# Side-chain choices for a minibinder against a bacterial Lon N-terminal domain-containing protein

The site on this target, a bacterial Lon N-terminal domain-containing protein, posed a problem of mixed chemistry. Its strands, helices and loops presented aliphatic and aromatic side chains among histidines, charged groups and exposed backbone. A binder had to cover the greasy patches without stripping water from polar atoms and leaving them unpartnered.

Target sequence: MPGVWDEPDMTLPDIIPVFPLPNVVLFPQIVLPLHIFEPRYREMVRDAARGPRLIGMALLREGWQQDYHGGPPIFTTGTVGEMVRMEELPDGRFNIVLRGLREFVIQRELRRRPYREAVVAWHAPLAGPLPPGLRKGITALVRLYIERLGQEAGDEGPLGAAADDETFVNFFAHHLDVSPVEKQALLEAPTLAERAARLRDVLEFRLEELRMPPGAAARRTH

Starting minibinder, 66 residues with three helices: MAEAIKEIKRAAVESEMLAQIPGLKYKDNFEEIIDFYLDLLIDAYKRVFGEEELTDDEFIIKYFGV

Predicted starting complex, target first:
């Protein structure tokens, strides 16, 4: 159905395919490119293209390398992506692009396909508005972070003035240079305000790390 | 400004694609491959937000810049 991707109140299915990856945490409204080469995941893409075009992303847990081709452990909170672009290459591989739609929690996994499928519970969208001071504070921290990376922040307007609060928060949560487990913790925040507050705290720590000479202060981890 | 945001996003794309494609960092055209996925991503963002008429830099500044 061509209109399914444009409908504001699209009904989400109970069962989705799950594509587990290391180092990748998808957030709603964020766009993610994927390169699909394994036969099981090529089948996943073909099946999704004939159906609702949804693929659930889930982060692999530590220890995944020992069972990668089987059923490695994954975090149970993930984000479903809508496949907004699909290009099949001459050798049967795919380049696809997902747009994050909604967080989910895996209720149970099925054993019907060579790729993973799960029955999921859908979270309500994490919606704004954010407290105005919180968005402004994050903007200021991002500008300082850009400056500390040796770039000019310029004299320009607010970061992402046209982006809504969810996209604003999720963009930086997705792109922040922190561990995948830290990104997973941001994803698991129960409200957008809490996710934003956690993002602010991570930015503050990153800025402090960039300011301090080696050995000037004890690290606050653990 | 647009360049700084693009560099942050490029670094994320690099990390994502390295996690997906074994041996990618050893390919002679590694940088061109990352640029390809970055362009694909920005184009997809512009389509999702209905801003296909903006240049990549104009879009990045409007929605993600400072």
């Amino acid at each position: 159905m061509p209109g399914v991707w444009d409908e504001p109140d699209m009904t989400l299915p109970d069962i989705i395919p799950v594509f587990p990856l290391p180092n990748v945490v998808l957030f709603p409204q964020i766009v993610l490119p994927l390169h699909i080469f394994e036969p099981r995941y090529r089948e996943m893409v073909r099946d999704a293209a004939r159906g609702p075009r949804l693929i659930g992303m889930a982060l692999l847990r530590e220890g995944w390398q020992q069972d990668y081709h089987g059923g490695p452990p994954i975090f149970t909170t993930g984000t479903v992506g809508e496949m907004v672009r699909m290009e099949e290459l001459p050798d049967g591989r795919f380049n696809i692009v997902l747009r994050g739609l909604r967080e989910f929690v895996i209720q149970r996994e099925l054993r019907r396909r060579p790729y993973r499928e799960a029955v999921v519970a859908w979270h309500a969208p994490l919606a704004g508005p954010l407290p105005p001071g919180l968005r402004k504070g994050i903007t200021a921290l991002v500008r300082l972070y850009i400056e500390r990376l040796g770039q000019e922040a310029g004299d320009e307007g607010p970061l992402g003035a046209a982006a809504d609060d969810e996209t604003f928060v999720n963009f930086f949560a997705h792109h922040l240079d922190v561990s995948p487990v830290e990104k997973q913790a941001l994803l698991e925040a129960p409200t957008l305000a809490e996710r934003a507050a956690r993002l602010r705290d991570v930015l503050e720590f990153r800025l402090e790390e960039l300011r301090m000479p080696p050995g000037a202060a004890a690290r606050r981890t653990h | 400004m647009a360049e700084a945001i693009k560099e942050i996003k490029r670094a994320a794309v690099e990390s994502e694609m390295l996690a997906q494609i074994p041996g990618l960092k050893y390919k002679d055209n590694f940088e061109e491959i990352i640029d390809f996925y970055l362009d694909l991503l920005i184009d997809a963002y512009k389509r999702v937000f209905g801003e296909e008429e903006l240049t990549d830099d104009e879009f990045i500044i409007k929605y993600f810049g400072v």

All structures and binding outcomes here came from prediction, and none was measured. Each variant was compared with the parent, meaning the best design up to that point, and mutations always refer to the binder.

## Helices 2 and 3 against the target's strands and loop

Binding was computed to be much tighter for R47E with I61N. Neither original residue had held a steady contact. On helix 2, E47 formed a salt bridge with target R85, while binder D43 lost its bridge to that arginine and binder L40 lost its packing there. On helix 3, N61 rested against target L159 and made a backbone-to-backbone hydrogen bond with target G160. Elsewhere, binder M1 gained target I146 and L159, and binder I5 gained target F172.

Swapping a positive charge for a negative one beside an arginine made chemical sense, but the mutations came together, so neither could take the credit. Both were carried forward.

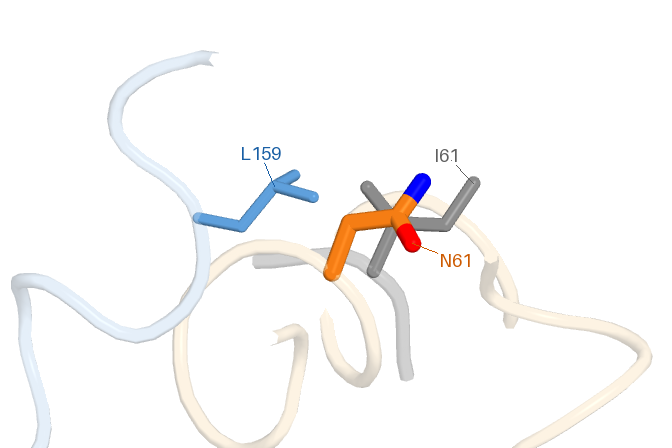
I61N beside target L159, with the old side chain in gray, the new one in orange and the target in blue. Dashes in these pictures mark polar contacts in a single prediction; some don't hold up in repeat predictions, and the text doesn't count them.

The Y45L and N61D variant's predicted engagement with the target faded sharply. Binder Y45 had lain against target I30 and V31 and hydrogen-bonded to the V31 backbone, whereas leucine kept only the V31 packing. Binder D61 lost the hold on target L159 and G160, and the start of the binder shifted its contacts toward target G157 and P158. Losing the tyrosine's ring and hydroxyl, or placing a charge beside a nonpolar loop, could each have contributed.

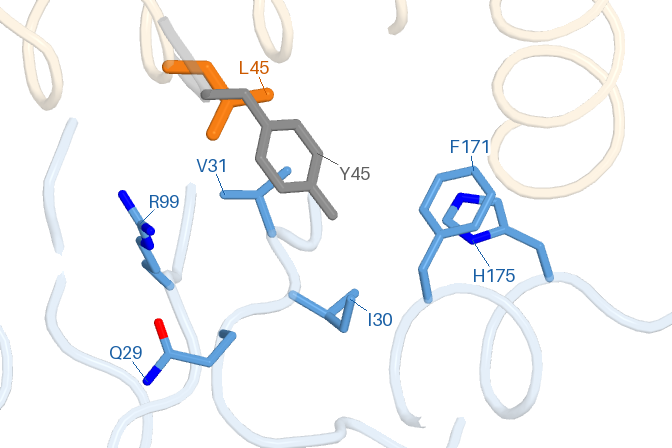
Y45L with target Q29, I30, V31, R99, F171 and H175.

Introducing F36S gave a steep decline in predicted binding. Binder F36 had only grazed target N95, yet the serine variant could not be placed on the target with confidence. So slight a contact did not explain the loss. The ring may instead have supported the binder's own fold, a job for which a small polar side chain is poorly suited.

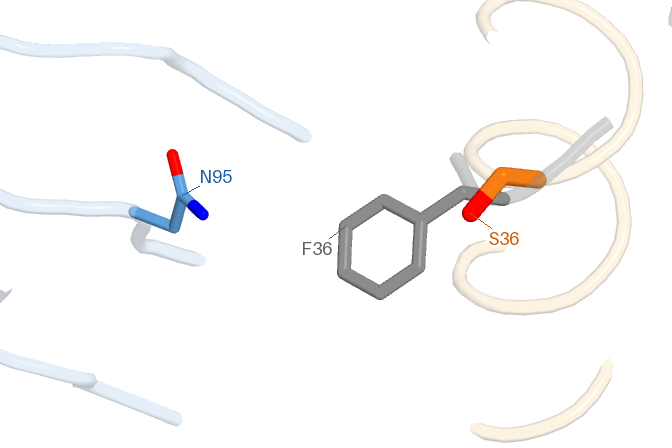
F36S near target N95.

## The binder's N-terminus

After M1W, the predicted affinity was far lower. Binder M1 had nestled among target I146, A153 and L159. Tryptophan kept I146 and A153 but traded L159 for target R143. Farther away, binder K9 lost its hydrogen bond to target H175, and binder M17 and L41 came off target P33 and L32, respectively. The rigid indole may have changed how the whole binder sat.

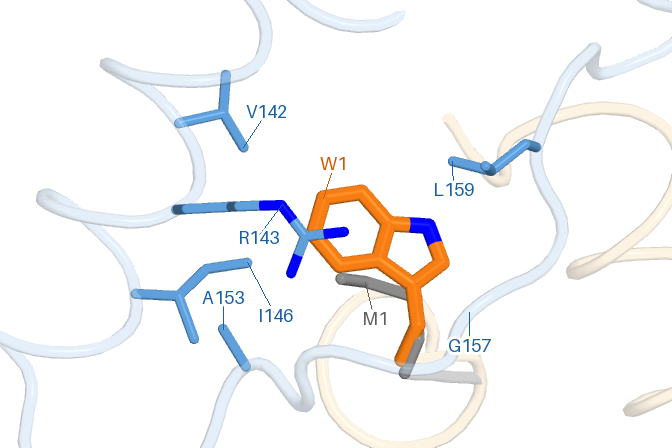
M1W among target V142, R143, I146, A153, G157 and L159.

When M1L was modeled, the complex was strongly destabilized. No reliable pose emerged to compare with methionine's contacts on target I146, A153 and L159. Leucine is hydrophobic and similar in size, so the result suggested that methionine's flexible, unbranched shape mattered too.

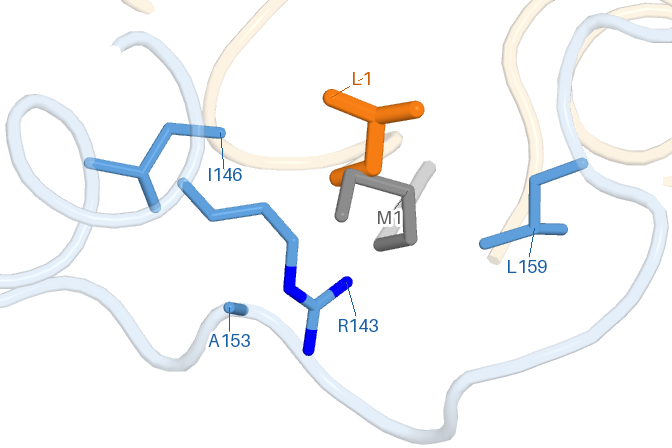
M1L laid onto the parent's pose, with target R143, I146, A153 and L159.

## The middle of helix 2

The computed result for L41F with Y45M was much weaker binding. Binder L41 had touched target V31, L32, P33 and V97. Phenylalanine kept V31 but otherwise turned to target F171 and H175. Binder M45 preserved the packing on target I30 and V31 without the tyrosine's hydrogen bond, and binder Q20 lost its bond to the target P33 backbone. New packing at the binder's C-terminal end did not compensate. As with Y45L, the missing hydroxyl was a suspect, but a second mutation clouded the comparison.

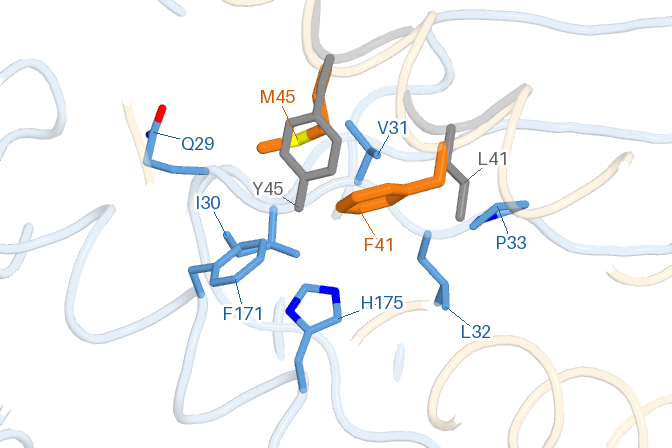
L41F and Y45M with target Q29, I30, V31, L32, P33, F171 and H175.

The A44Y variant's modeled engagement fell off severely. Binder A44 had sat just within reach of target V31, R85 and V97, and with tyrosine the binding arrangement became uncertain. The likeliest reading was that the gap between helix and strands had room for a methyl group but not a ring. Sparse contacts need not mean spare room.

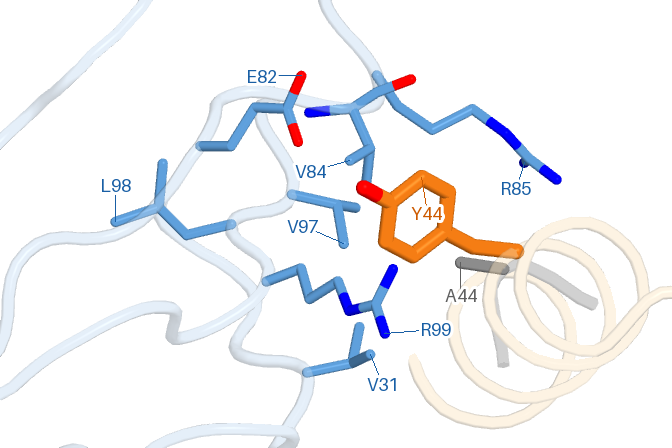
A44Y overlaid on the parent's pose, with target V31, E82, V84, R85, V97, L98 and R99.

Introducing F36T and L41M brought a large drop in expected binding. In the parent, binder F36 had brushed target N95, and binder L41 had covered target V31, L32, P33 and V97. The variant gave no trustworthy pose from which to read new contacts. The result echoed F36S, which had also replaced the ring with a small polar group, although L41M could have added to the damage.

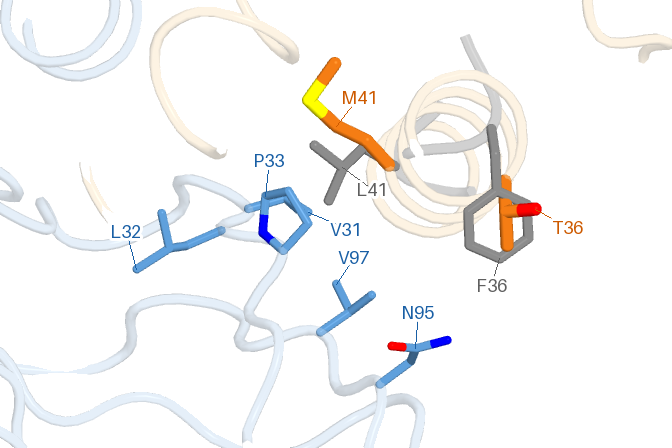
L41M and F36T with target V31, L32, P33, N95 and V97.

## From the N-terminus along helix 1

After M1Y, the computed affinity was much lower. Methionine's packing on target I146, A153 and L159 gave way to a complex with no well-defined arrangement. Tryptophan, leucine and tyrosine had each fared badly as single mutations, strengthening the inference that this patch preferred a slender, adaptable side chain.

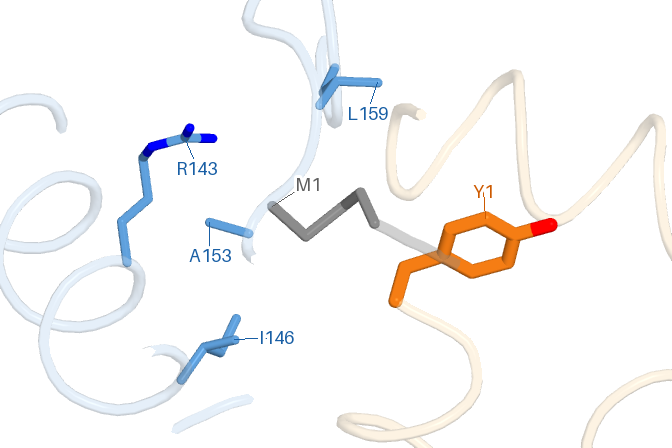
M1Y laid onto the parent's pose, with target R143, I146, A153 and L159.

When A4P and N61Y were modeled together, the complex was greatly destabilized. Binder A4 had touched target I146 and Q151, and binder N61 had held target L159 and G160, but the variant could not be positioned reliably. Proline lacks an amide hydrogen and may have distorted helix 1, while tyrosine may have crowded the target loop. Their effects could not be separated.

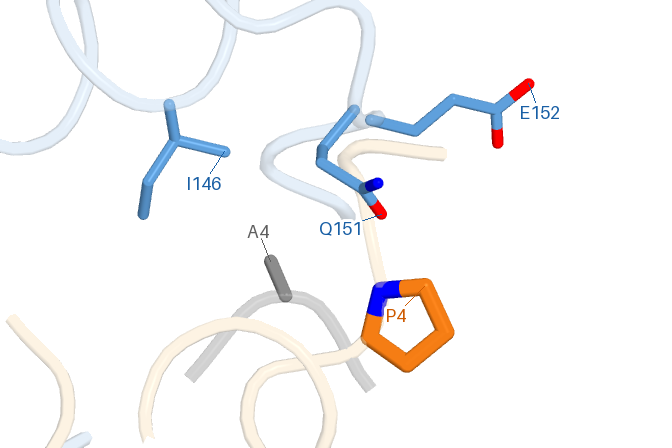
A4P superimposed on the parent's pose, with target I146, Q151 and E152.

Tighter binding was computed for S15R. Serine had made no lasting contact, whereas arginine reached target D177, packed against it and formed a salt bridge. It also hydrogen-bonded to the backbone of target H175. Its length and charge apparently gained enough to outweigh any repulsion from nearby target K183. S15R joined R47E and I61N in the parent.

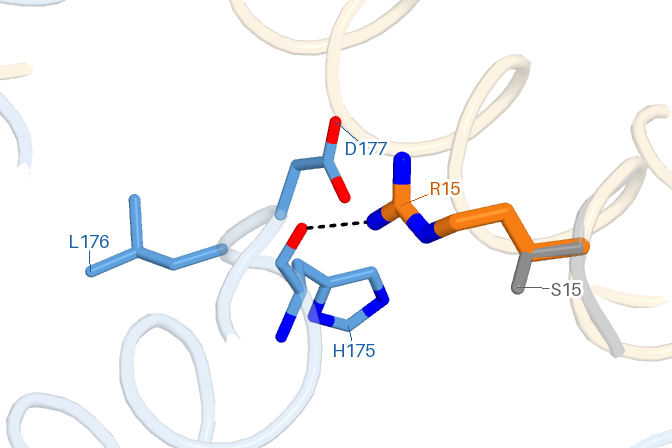
S15R with target H175, L176 and D177.

## Helices 1 and 2 and the loop beyond

The M17Q and D43R variant's predicted engagement dropped steeply. Binder M17 had leaned on target P33, and binder D43 had only skimmed target R85. With no dependable pose for the variant, any explanation was tentative: glutamine made a nonpolar contact polar, and arginine put a positive charge near target R85. Either could have hurt.

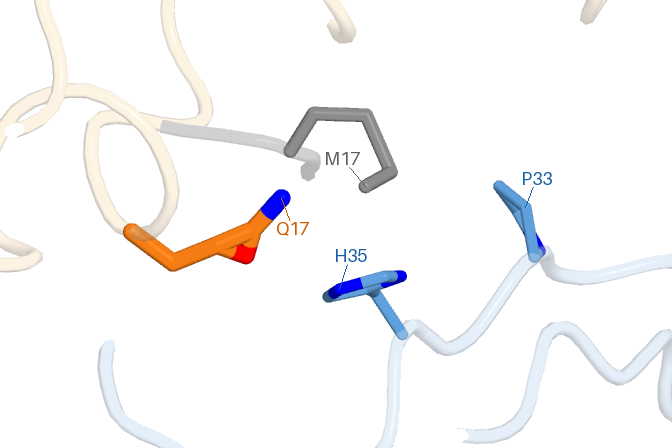
M17Q laid onto the parent's pose, with target P33 and H35.

Introducing F49Y produced no real shift in predicted binding. The ring stayed against target T167, and the added hydroxyl hydrogen-bonded to the backbone of target Q29. That bond may only have repaid the cost of taking both groups out of water. The parent kept F49.

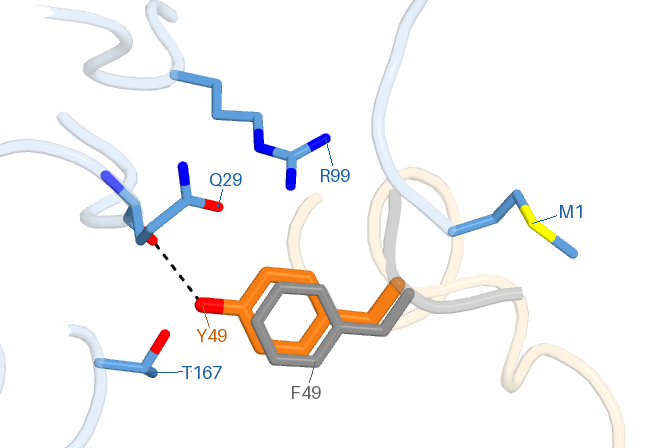
F49Y with the target's M1, Q29, R99 and T167.

After E53D, the expected affinity was about the same. This residue sat in the binder loop after helix 2, and neither side chain made a persistent target contact. Shortening it while keeping the charge presumably changed little that the target could sense, and the mutation was not retained.

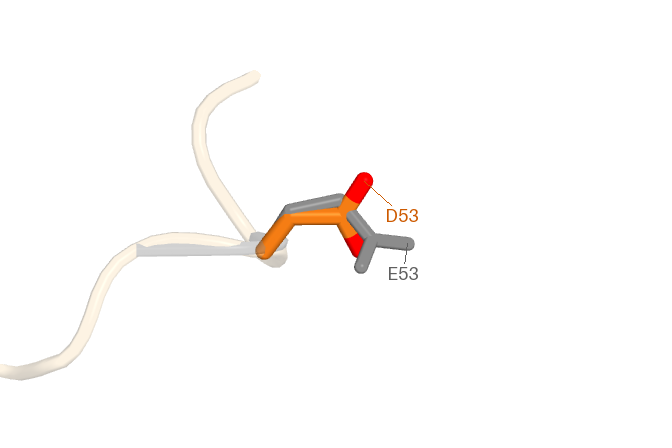
E53D, with no target residue close enough to be drawn.

When K9M and L41A were modeled, the complex was stabilized. Binder K9 had touched and hydrogen-bonded to target H175. Methionine gave up the bond but lay against target F171 as well as H175, a plausible match between a flexible nonpolar chain and aromatic rings. Binder A41 kept only target P33 from leucine's broad footprint. Meanwhile, binder A44 gained target V31, binder P22 gained target F37, and the backbone of binder D43 bonded to target R85, although binder M17 left target P33.

A smaller residue at binder position 41 may have let helix 2 settle against the strands, which would fit the poor variants carrying phenylalanine or methionine there. However, that position was never changed alone, and K9M could have supplied the gain. Both mutations entered the parent.

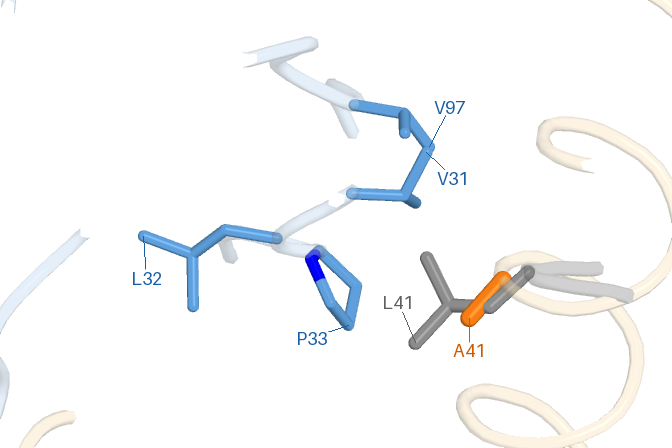
L41A with target V31, L32, P33 and V97.

Computed binding was essentially unaltered for Q20Y with N61K. Binder Q20 had contacted target L21 and L34 and hydrogen-bonded to the backbone of target P33 and H35. Tyrosine added packing on target P22 and F37 but dropped the P33 bond. Binder K61 kept the backbone bond to target G160 while losing target L159. Elsewhere, helix 1 gained contacts with target N23 and L34, while binder E16 and A44 lost target L32 and V31, respectively. Gains and losses may have canceled, and the parent stayed as it was.

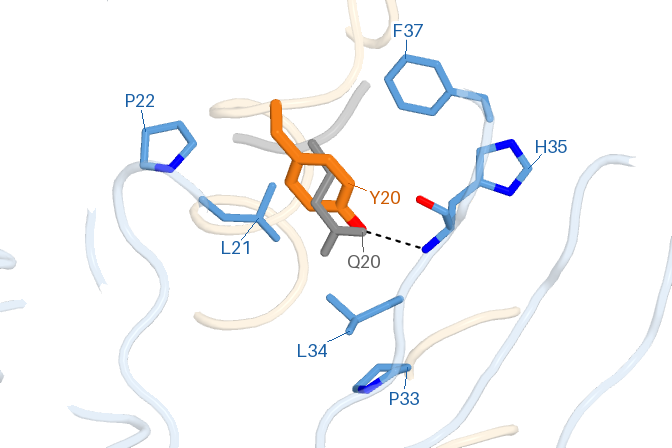
Q20Y with target L21, P22, P33, L34, H35 and F37.

## The interface as a whole

The best design combined K9M, S15R, L41A, R47E and I61N. It was predicted to bind far better than the start, with a confidently modeled interface.

Its sequence: MAEAIKEIMRAAVEREMLAQIPGLKYKDNFEEIIDFYLDLAIDAYKEVFGEEELTDDEFINKYFGV

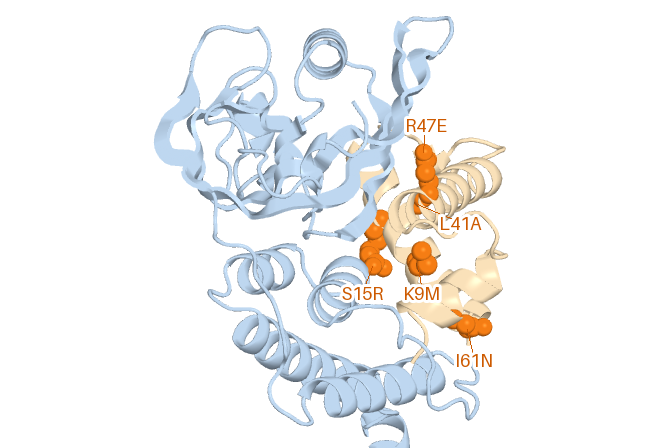
The whole final complex, with the target in pale blue, the binder in pale orange and the side chains that differ from the start as orange spheres.

At the N-terminus and along helix 1, the predictions favored methionine at binder position 1, against target I146, A153 and L159, and arginine at 15, reaching target D177. Binder E16 and Q20 supplied hydrogen bonds to target H174 and the strand backbone, respectively. Other preferences were supported only as pairs. Methionine at binder position 9, against target F171 and H175, went with alanine at 41. Glutamate at 47, facing target R85, went with asparagine at 61, where helix 3 met the target loop backbone to backbone.

On helix 2, the predictions favored keeping binder F36 and a small residue at 44. The best design also retained binder Y37 and Y45, whose side chains combined packing with hydrogen bonding. The clearest things to avoid were leucine or large aromatics at position 1, a small polar residue at 36 and a bulky ring at 44. Proline at 4, glutamine at 17, arginine at 43 and replacements for tyrosine at 45 were suspect too, though each was modeled only alongside another mutation.